The starting design was a 78-residue helical minibinder, set against a gamma-glutamylcyclotransferase family protein from Oceanospirillales. All structures and binding outcomes described here were computed, and none was measured.

Target sequence: MEQLVFVYGSLRQGAHCHERMAGAHFLGFEQTPPIYAFYSLGLYPAAVEGGNQRLLGEIYRVNPLQLELLDQFERYPDLYQRSRIPSRYGHSWIYTMPRPPADGRLLGHGDWLLEI

Starting binder sequence: MKKFTLKEYEKEFKKILKNHPKAYKFLKKLMKESSKEEIEELLKNFSKASEPRLPSLTDKEIKHAIKIHLKRYRKRKQ

Co-folded model of the target and the binder:
Amino acid sequence: MEQLVFVYGSLRQGAHCHERMAGAHFLGFEQTPPIYAFYSLGLYPAAVEGGNQRLLGEIYRVNPLQLELLDQFERYPDLYQRSRIPSRYGHSWIYTMPRPPADGRLLGHGDWLLEI
Amino acid sequence: MKKFTLKEYEKEFKKILKNHPKAYKFLKKLMKESSKEEIEELLKNFSKASEPRLPSLTDKEIKHAIKIHLKRYRKRKQ
């Protein structure tokens, strides 16, 4: 069963891990509801629920194997967790951290490409 | 922030990238051509907050990230 994933960080087009999305079907650009705090961790970001920031990103359609590989990449469920958000393409997974990251830098915007 | 010598920066990056020897070798070479401010900026990008996902990244991805962040820093400085 195929599902949707919203990517807002290192997996985005132009970011350093984007090649990992090569087998997934890109559906389009989207933004989240304004419910996040968005942190830079240096090499990559983390979204945490509990803020007022919309995140800009990309929606992909993935098969079960691709989702499992993304879970492994994100260290789900140990590092990142995932939840659902609405999108123009249907409900989508988003990877978030359960708590604000130690030593993360809070961003005043929601577009990781501005940090790279 | 404490001032480091080039060798002290190398020691810190070798520890951070212990499992990514090709990325470390690339970074070591790049640091010889970089200012101390540029090296400090790169070190910030390898903060403790980044460490938990480093094992998921390849040497190629880490090299790509180093290039992206250094290019961004240099563009902003000019």
């Amino acid at each position: 069963m195929e599902q949707l994933v919203f990517v807002y960080g290192s997996l985005r087009q132009g970011a350093h891990c984007h090649e990992r999305m090569a087998g997934a079907h890109f559906l389009g650009f989207e933004q989240t509801p304004p419910i996040y705090a968005f942190y830079s961790l240096g090499l990559y970001p983390a979204a945490v629920e509990g803020g007022n920031q919309r995140l800009l990103g990309e929606i992909y359609r993935v098969n079960p194997l691709q989702l499992e590989l993304l879970d492994q990449f994100e260290r789900y469920p140990d590092l990142y967790q995932r939840s659902r958000i609405p999108s123009r393409y249907g409900h989508s997974w988003i990877y978030t951290m359960p708590r604000p990251p130690a030593d993360g830098r809070l961003l005043g915007h929601g577009d990781w490409l501005l940090e790279i | 922030m404490k001032k480091f010598t080039l060798k002290e920066y190398e020691k810190e990056f070798k520890k951070i990238l212990k499992n990514h020897p090709k990325a470390y070798k690339f970074l070591k070479k790049l640091m010889k051509e970089s200012s101390k401010e540029e090296i400090e900026e790169l070190l910030k990008n390898f903060s403790k907050a980044s460490e938990p996902r480093l094992p998921s990244l390849t040497d190629k991805e880490i090299k790509h990230a180093i290039k992206i962040h250094l290019k961004r820093y240099r563009k902003r400085k000019q």

The binder met the target mainly through its third, fourth and fifth helices. Its Asn45 through Ser50 lay along a target loop running from Leu41 to Tyr44. In helix 4, binder Arg53 rested against the target's Tyr44, Phe73 and Tyr80 and formed a salt bridge with Glu74. In helix 5, binder Lys60 and Glu61 paired with the target's Glu19 and Arg20, respectively. Farther along, binder His64, Ala65 and Ile68 gathered around the target's His16, and binder Arg72 reached the target's C-terminal end at Ile116.

This design served as the initial parent sequence, meaning the best design so far. Each candidate carried one mutation in the binder and was compared with the parent sequence of the moment.

The first candidate, P52F, was predicted to impair binding. In helix 4, Pro52 had nestled against the target's Leu79 and made a backbone hydrogen bond to its Arg75. The phenylalanine variant could not be placed on the target with confidence. Proline is compact and restricts the backbone, so a large aromatic ring may have disturbed both the fit and the local shape.

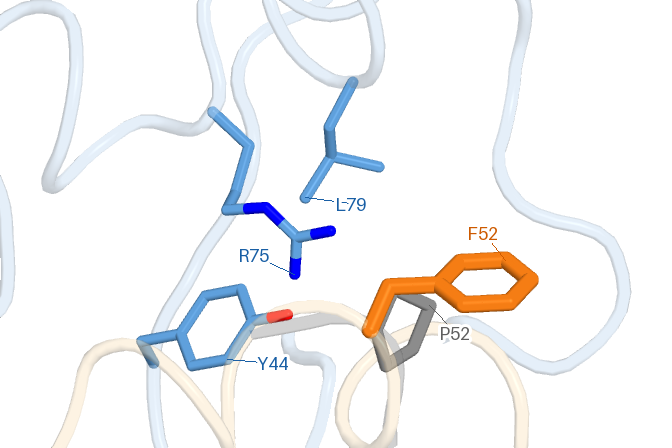
P52F near the target's Tyr44, Arg75 and Leu79, with the old side chain in gray, the new one in orange and target residues in blue. The close-ups each come from a single predicted structure, whose polar contacts are dashed; the text counts only contacts that most of the models share.

With I68G, computed binding went down. Ile68, in helix 5, had lain against the target's His16 and Ile116, and the glycine variant had no reliable pose. Removing the side chain probably cost the nonpolar surface that joined those two target residues. Glycine also tends to destabilize a helix.

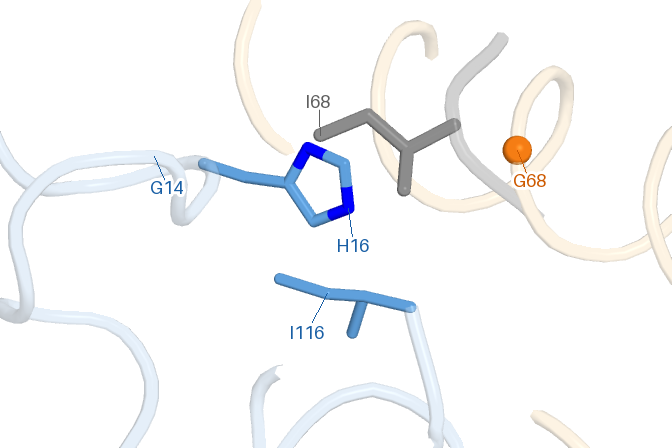
I68G beside the target's Gly14, His16 and Ile116.

R72K left predicted affinity about level. Arg72, in helix 5, had hydrogen bonded to the backbone of the target's Leu114 and Glu115 while leaning on Glu115 and Ile116. Lysine kept the packing and the Leu114 bond but lost the bond to Glu115, which therefore seemed dispensable. The parent sequence kept arginine.

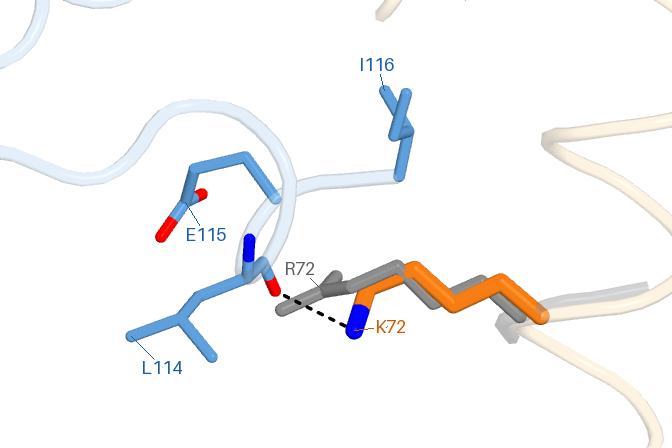
R72K with the target's Leu114, Glu115 and Ile116.

K48Y was computed to be strongly unfavorable. Lys48, in helix 4, had only grazed the target's Asp103, and the tyrosine variant yielded no dependable complex. So faint a contact does not explain so large an effect, although losing a positive charge near an aspartate may have contributed.

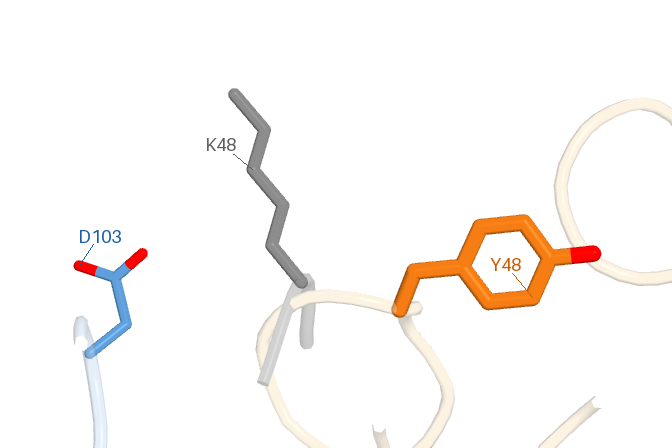
K48Y laid onto the parent's pose, near the target's Asp103.

The S47F candidate underperformed in silico. From the loop between helices 3 and 4, Ser47 had hydrogen bonded to the backbone of the target's Leu41. No convincing pose emerged with phenylalanine, which lacks a hydroxyl to make that bond and may also have been too bulky so close to the target's main chain.

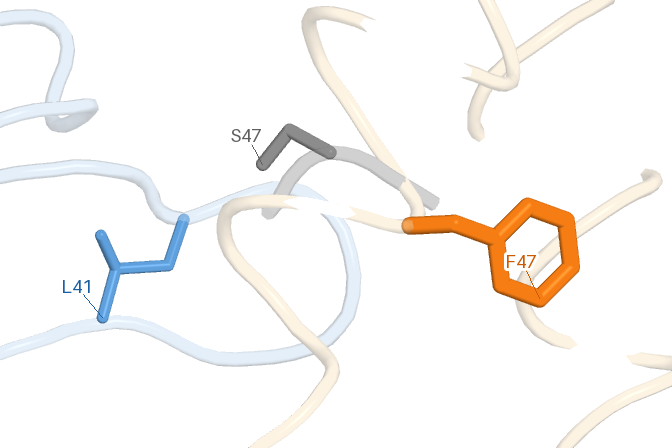
S47F next to the target's Leu41.

Predicted affinity fell sharply with E61W. Glu61, in helix 5, had formed a salt bridge with the target's Arg20 and rested on its Cys17. Tryptophan left the binder's position uncertain. It removed the negative charge and added a large ring, and this candidate alone could not separate those two effects.

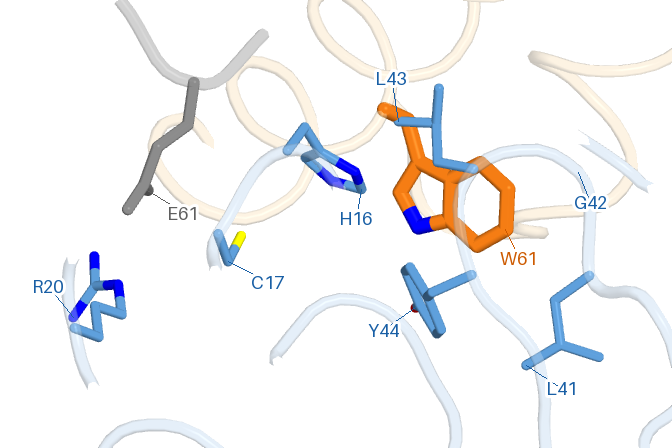
E61W laid onto the parent's pose, among the target's His16, Cys17, Arg20 and Leu41 to Tyr44.

At the same position, E61P was computed to be unfavorable. Again no trustworthy pose replaced the one in which glutamate met the target's Arg20 and Cys17. Proline can strain a helix, but what it shared with tryptophan was an inability to form the salt bridge, pointing to the lost charge as a likely common cause.

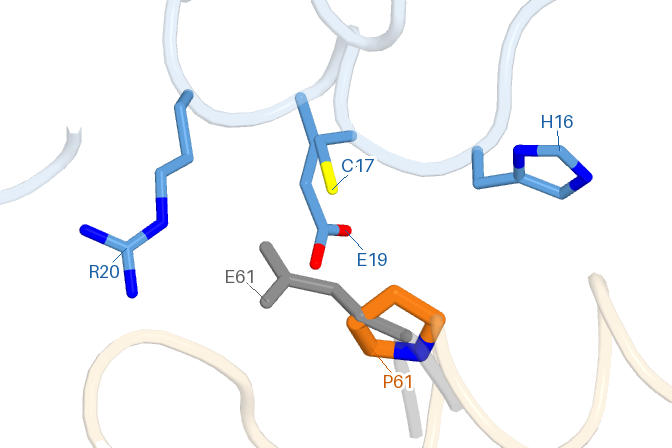
E61P near the target's His16, Cys17, Glu19 and Arg20.

A49Y lowered computed binding. Ala49, in helix 4, had sat against the target's Leu41, with its backbone hydrogen bonded to the target's Tyr44. The tyrosine variant had no well-defined placement. A site where a methyl group already touched the target may have offered too little room for an aromatic ring.

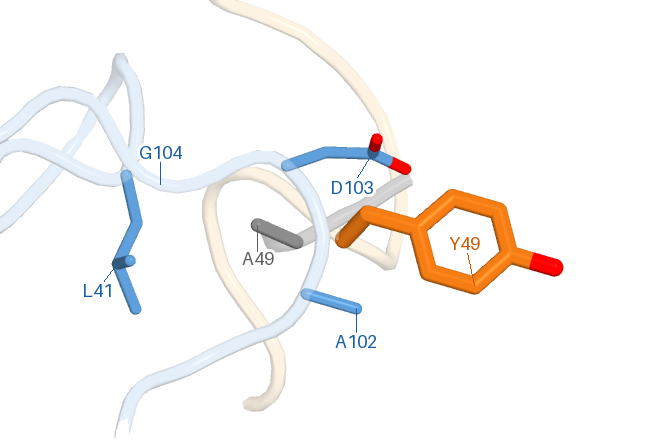
A49Y laid onto the parent's pose, by the target's Leu41, Ala102, Asp103 and Gly104.

The neighboring mutation S50D was predicted to impair binding. Ser50, in helix 4, had touched the target's Tyr44 and made a backbone hydrogen bond to it, whereas aspartate merely brushed the target's Leu79. Binder Pro52 also lost its packing with Leu79, and binder Lys48 came close to the like-charged target residue Arg105. A larger, charged side chain apparently suited this largely nonpolar patch poorly and shifted the surrounding contacts.

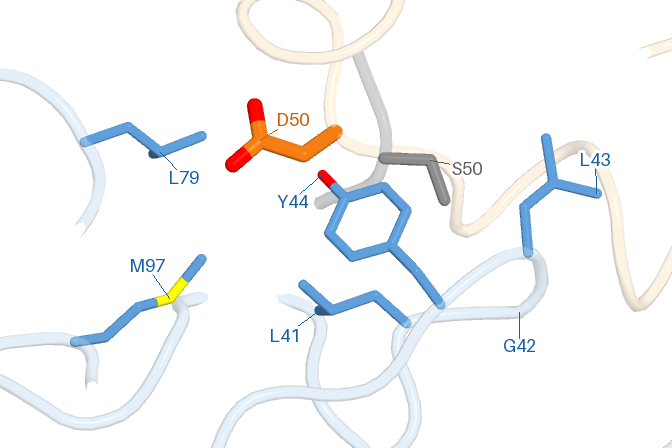
S50D with the target's Leu41 to Tyr44, Leu79 and Met97.

S56T made little difference in silico. Like Ser56 in helix 4, threonine hydrogen bonded through its backbone to the target's Arg20 and also bonded to the backbone of the target's Phe73. Its packing moved from Phe73 to the target's Arg75. Keeping the hydroxyl seemed to preserve what mattered, and the mutation was not carried forward.

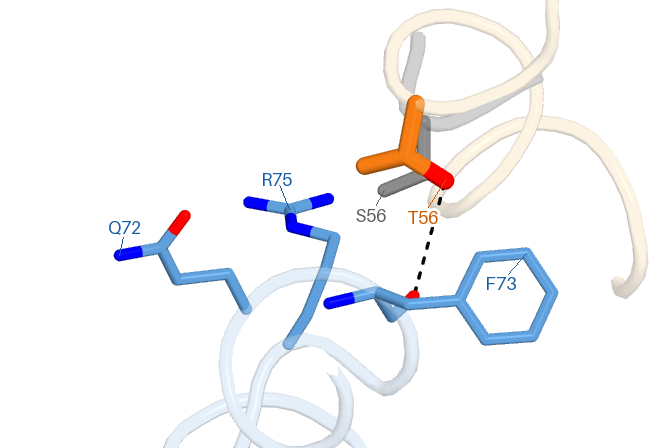
S56T beside the target's Gln72, Phe73 and Arg75.

R72N was predicted to improve binding. Arginine had reached the backbone of the target's Leu114 and Glu115, while the shorter asparagine hydrogen bonded to the backbone of Ile116 and stayed packed against that residue. Elsewhere, binder Ser50 gained a backbone-to-backbone hydrogen bond with the target's Leu41 and contact with its Leu43, and binder His64 bonded to the backbone of the target's His16. Since lysine had changed little, a short, neutral amide may have let the binder settle better than either long, positive side chain. This candidate became the parent sequence.

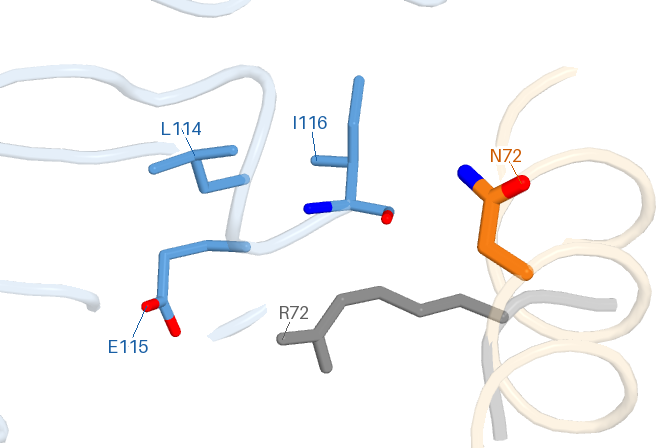
R72N at the target's Leu114, Glu115 and Ile116.

On this new background, E61M underperformed badly in silico. The glutamate's contacts with the target's Arg20 and Cys17 gave way to an unresolved pose. Methionine is flexible, favors helices and is fairly close to glutamate in size, so the result strengthened the inference that this site needed the negative charge.

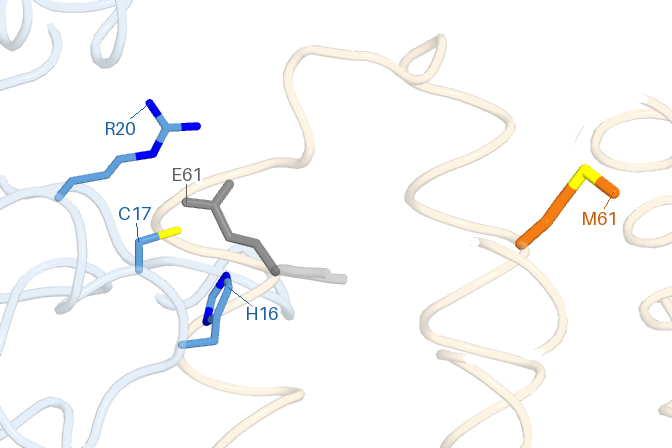
E61M laid onto the parent's pose, near the target's His16, Cys17 and Arg20.

Computed binding held roughly steady with T58K. Thr58, in the loop before helix 5, had only skimmed the target's Arg20, and lysine did the same. The position was probably peripheral enough for the added charge to remain in solvent. The parent sequence retained threonine.

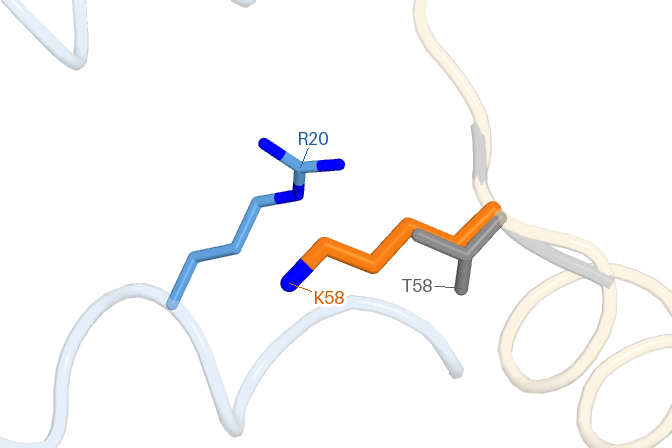
T58K near the target's Arg20.

E61K sent predicted affinity steeply down. Where glutamate had paired with the target's Arg20 and touched Cys17, lysine supplied a positive charge that would be expected to repel the arginine, and no credible pose was found. Because neutral replacements had also fared poorly, loss of the salt bridge was the simplest shared explanation.

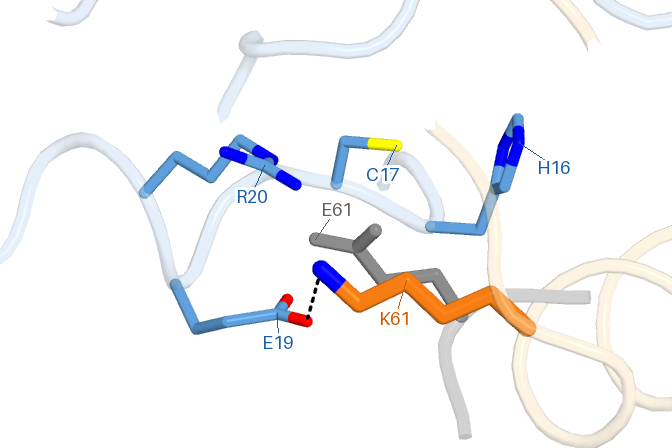
E61K with the target's His16, Cys17, Glu19 and Arg20.

N45V was computed to be highly favorable. In the parent sequence, Asn45 of helix 3 made a backbone-to-backbone hydrogen bond with the target's Leu43. Valine preserved that bond and added side-chain packing against the same leucine. Exchanging a polar amide for a compact hydrophobic group plausibly helped cover this nonpolar surface, which binder Phe46 also touched. The mutation joined R72N in the parent sequence.

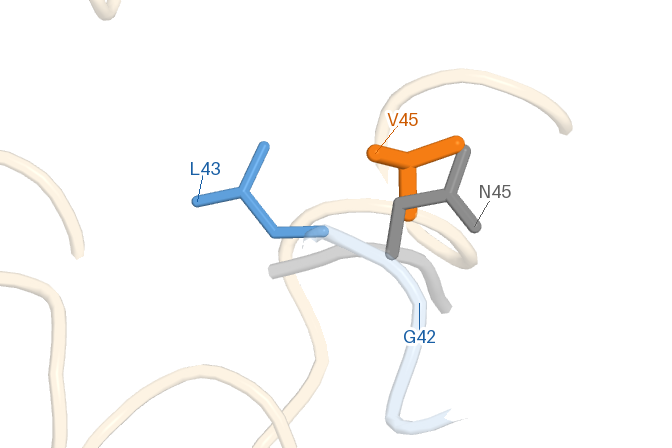
N45V beside the target's Gly42 and Leu43.

S50G was about neutral for predicted binding. Ser50 now bonded backbone to backbone with the target's Leu41 and lay against its Leu43. Glycine kept the bond, lost the packing and gained a backbone hydrogen bond to the target's Tyr44. Together with the aspartate result, this suggested that the site relied on its main chain and a small residue more than on the serine hydroxyl. Serine stayed in the parent sequence.

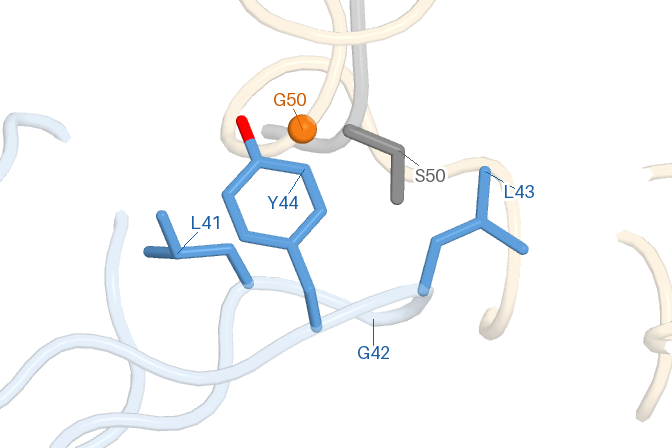
S50G along the target's Leu41, Gly42, Leu43 and Tyr44.

With I68K, computed binding went down markedly. Ile68 had by then been in contact with the target's Ala15, His16 and Ile116, and the lysine variant could not be positioned reliably. Both removing the side chain and substituting a long, charged one had now been unfavorable, consistent with a need for hydrophobic bulk here.

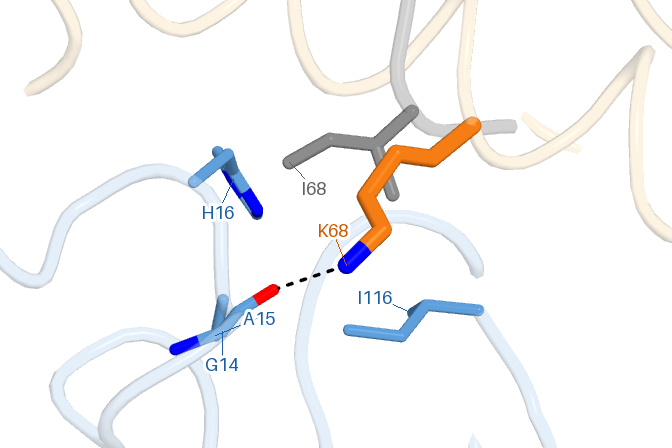
I68K among the target's Gly14, Ala15, His16 and Ile116.

The best design overall was N45V/R72N. It far outperformed the starting design in silico, and its interface was predicted with confidence.

Final binder sequence: MKKFTLKEYEKEFKKILKNHPKAYKFLKKLMKESSKEEIEELLKVFSKASEPRLPSLTDKEIKHAIKIHLKNYRKRKQ

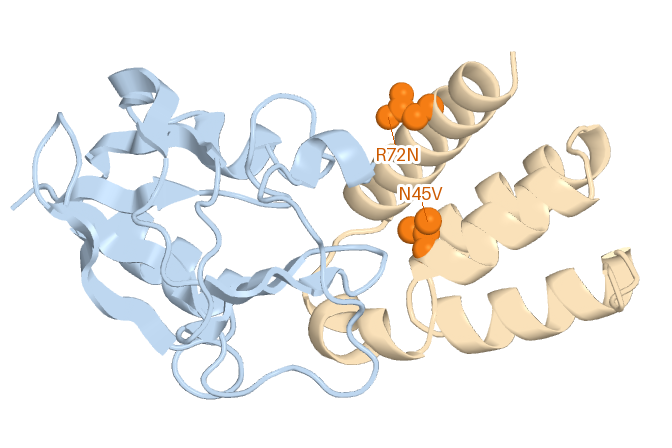
The whole final complex, with the target in pale blue, the binder in pale orange and the side chains of N45V/R72N as orange spheres.

For this target, the predictions favored a binder that covered nonpolar patches closely and kept a specific charge pair. Along the target's Leu41 to Tyr44 loop, they favored hydrophobic valine at binder position 45, next to Phe46, with small residues at 47, 49 and 50 that allowed a close approach to the main chain. In helix 5, they favored glutamate at 61 opposite the target's Arg20, a hydrophobic side chain such as isoleucine at 68 between the target's His16 and Ile116, and a short, neutral hydrogen-bonding asparagine at 72.

The final interface also included binder Arg53 among the target's aromatic residues and Glu74, binder Leu57 on the target's Leu43 and Phe73, and binder Lys60 paired with the target's Glu19, though these positions were never varied. Threonine at 56, lysine at 58 and glycine at 50 were tolerated without predicted gain. The predictions argued against large aromatic residues at 47, 48, 49 and 52, aspartate at 50, glycine or lysine at 68, and every tested replacement of Glu61.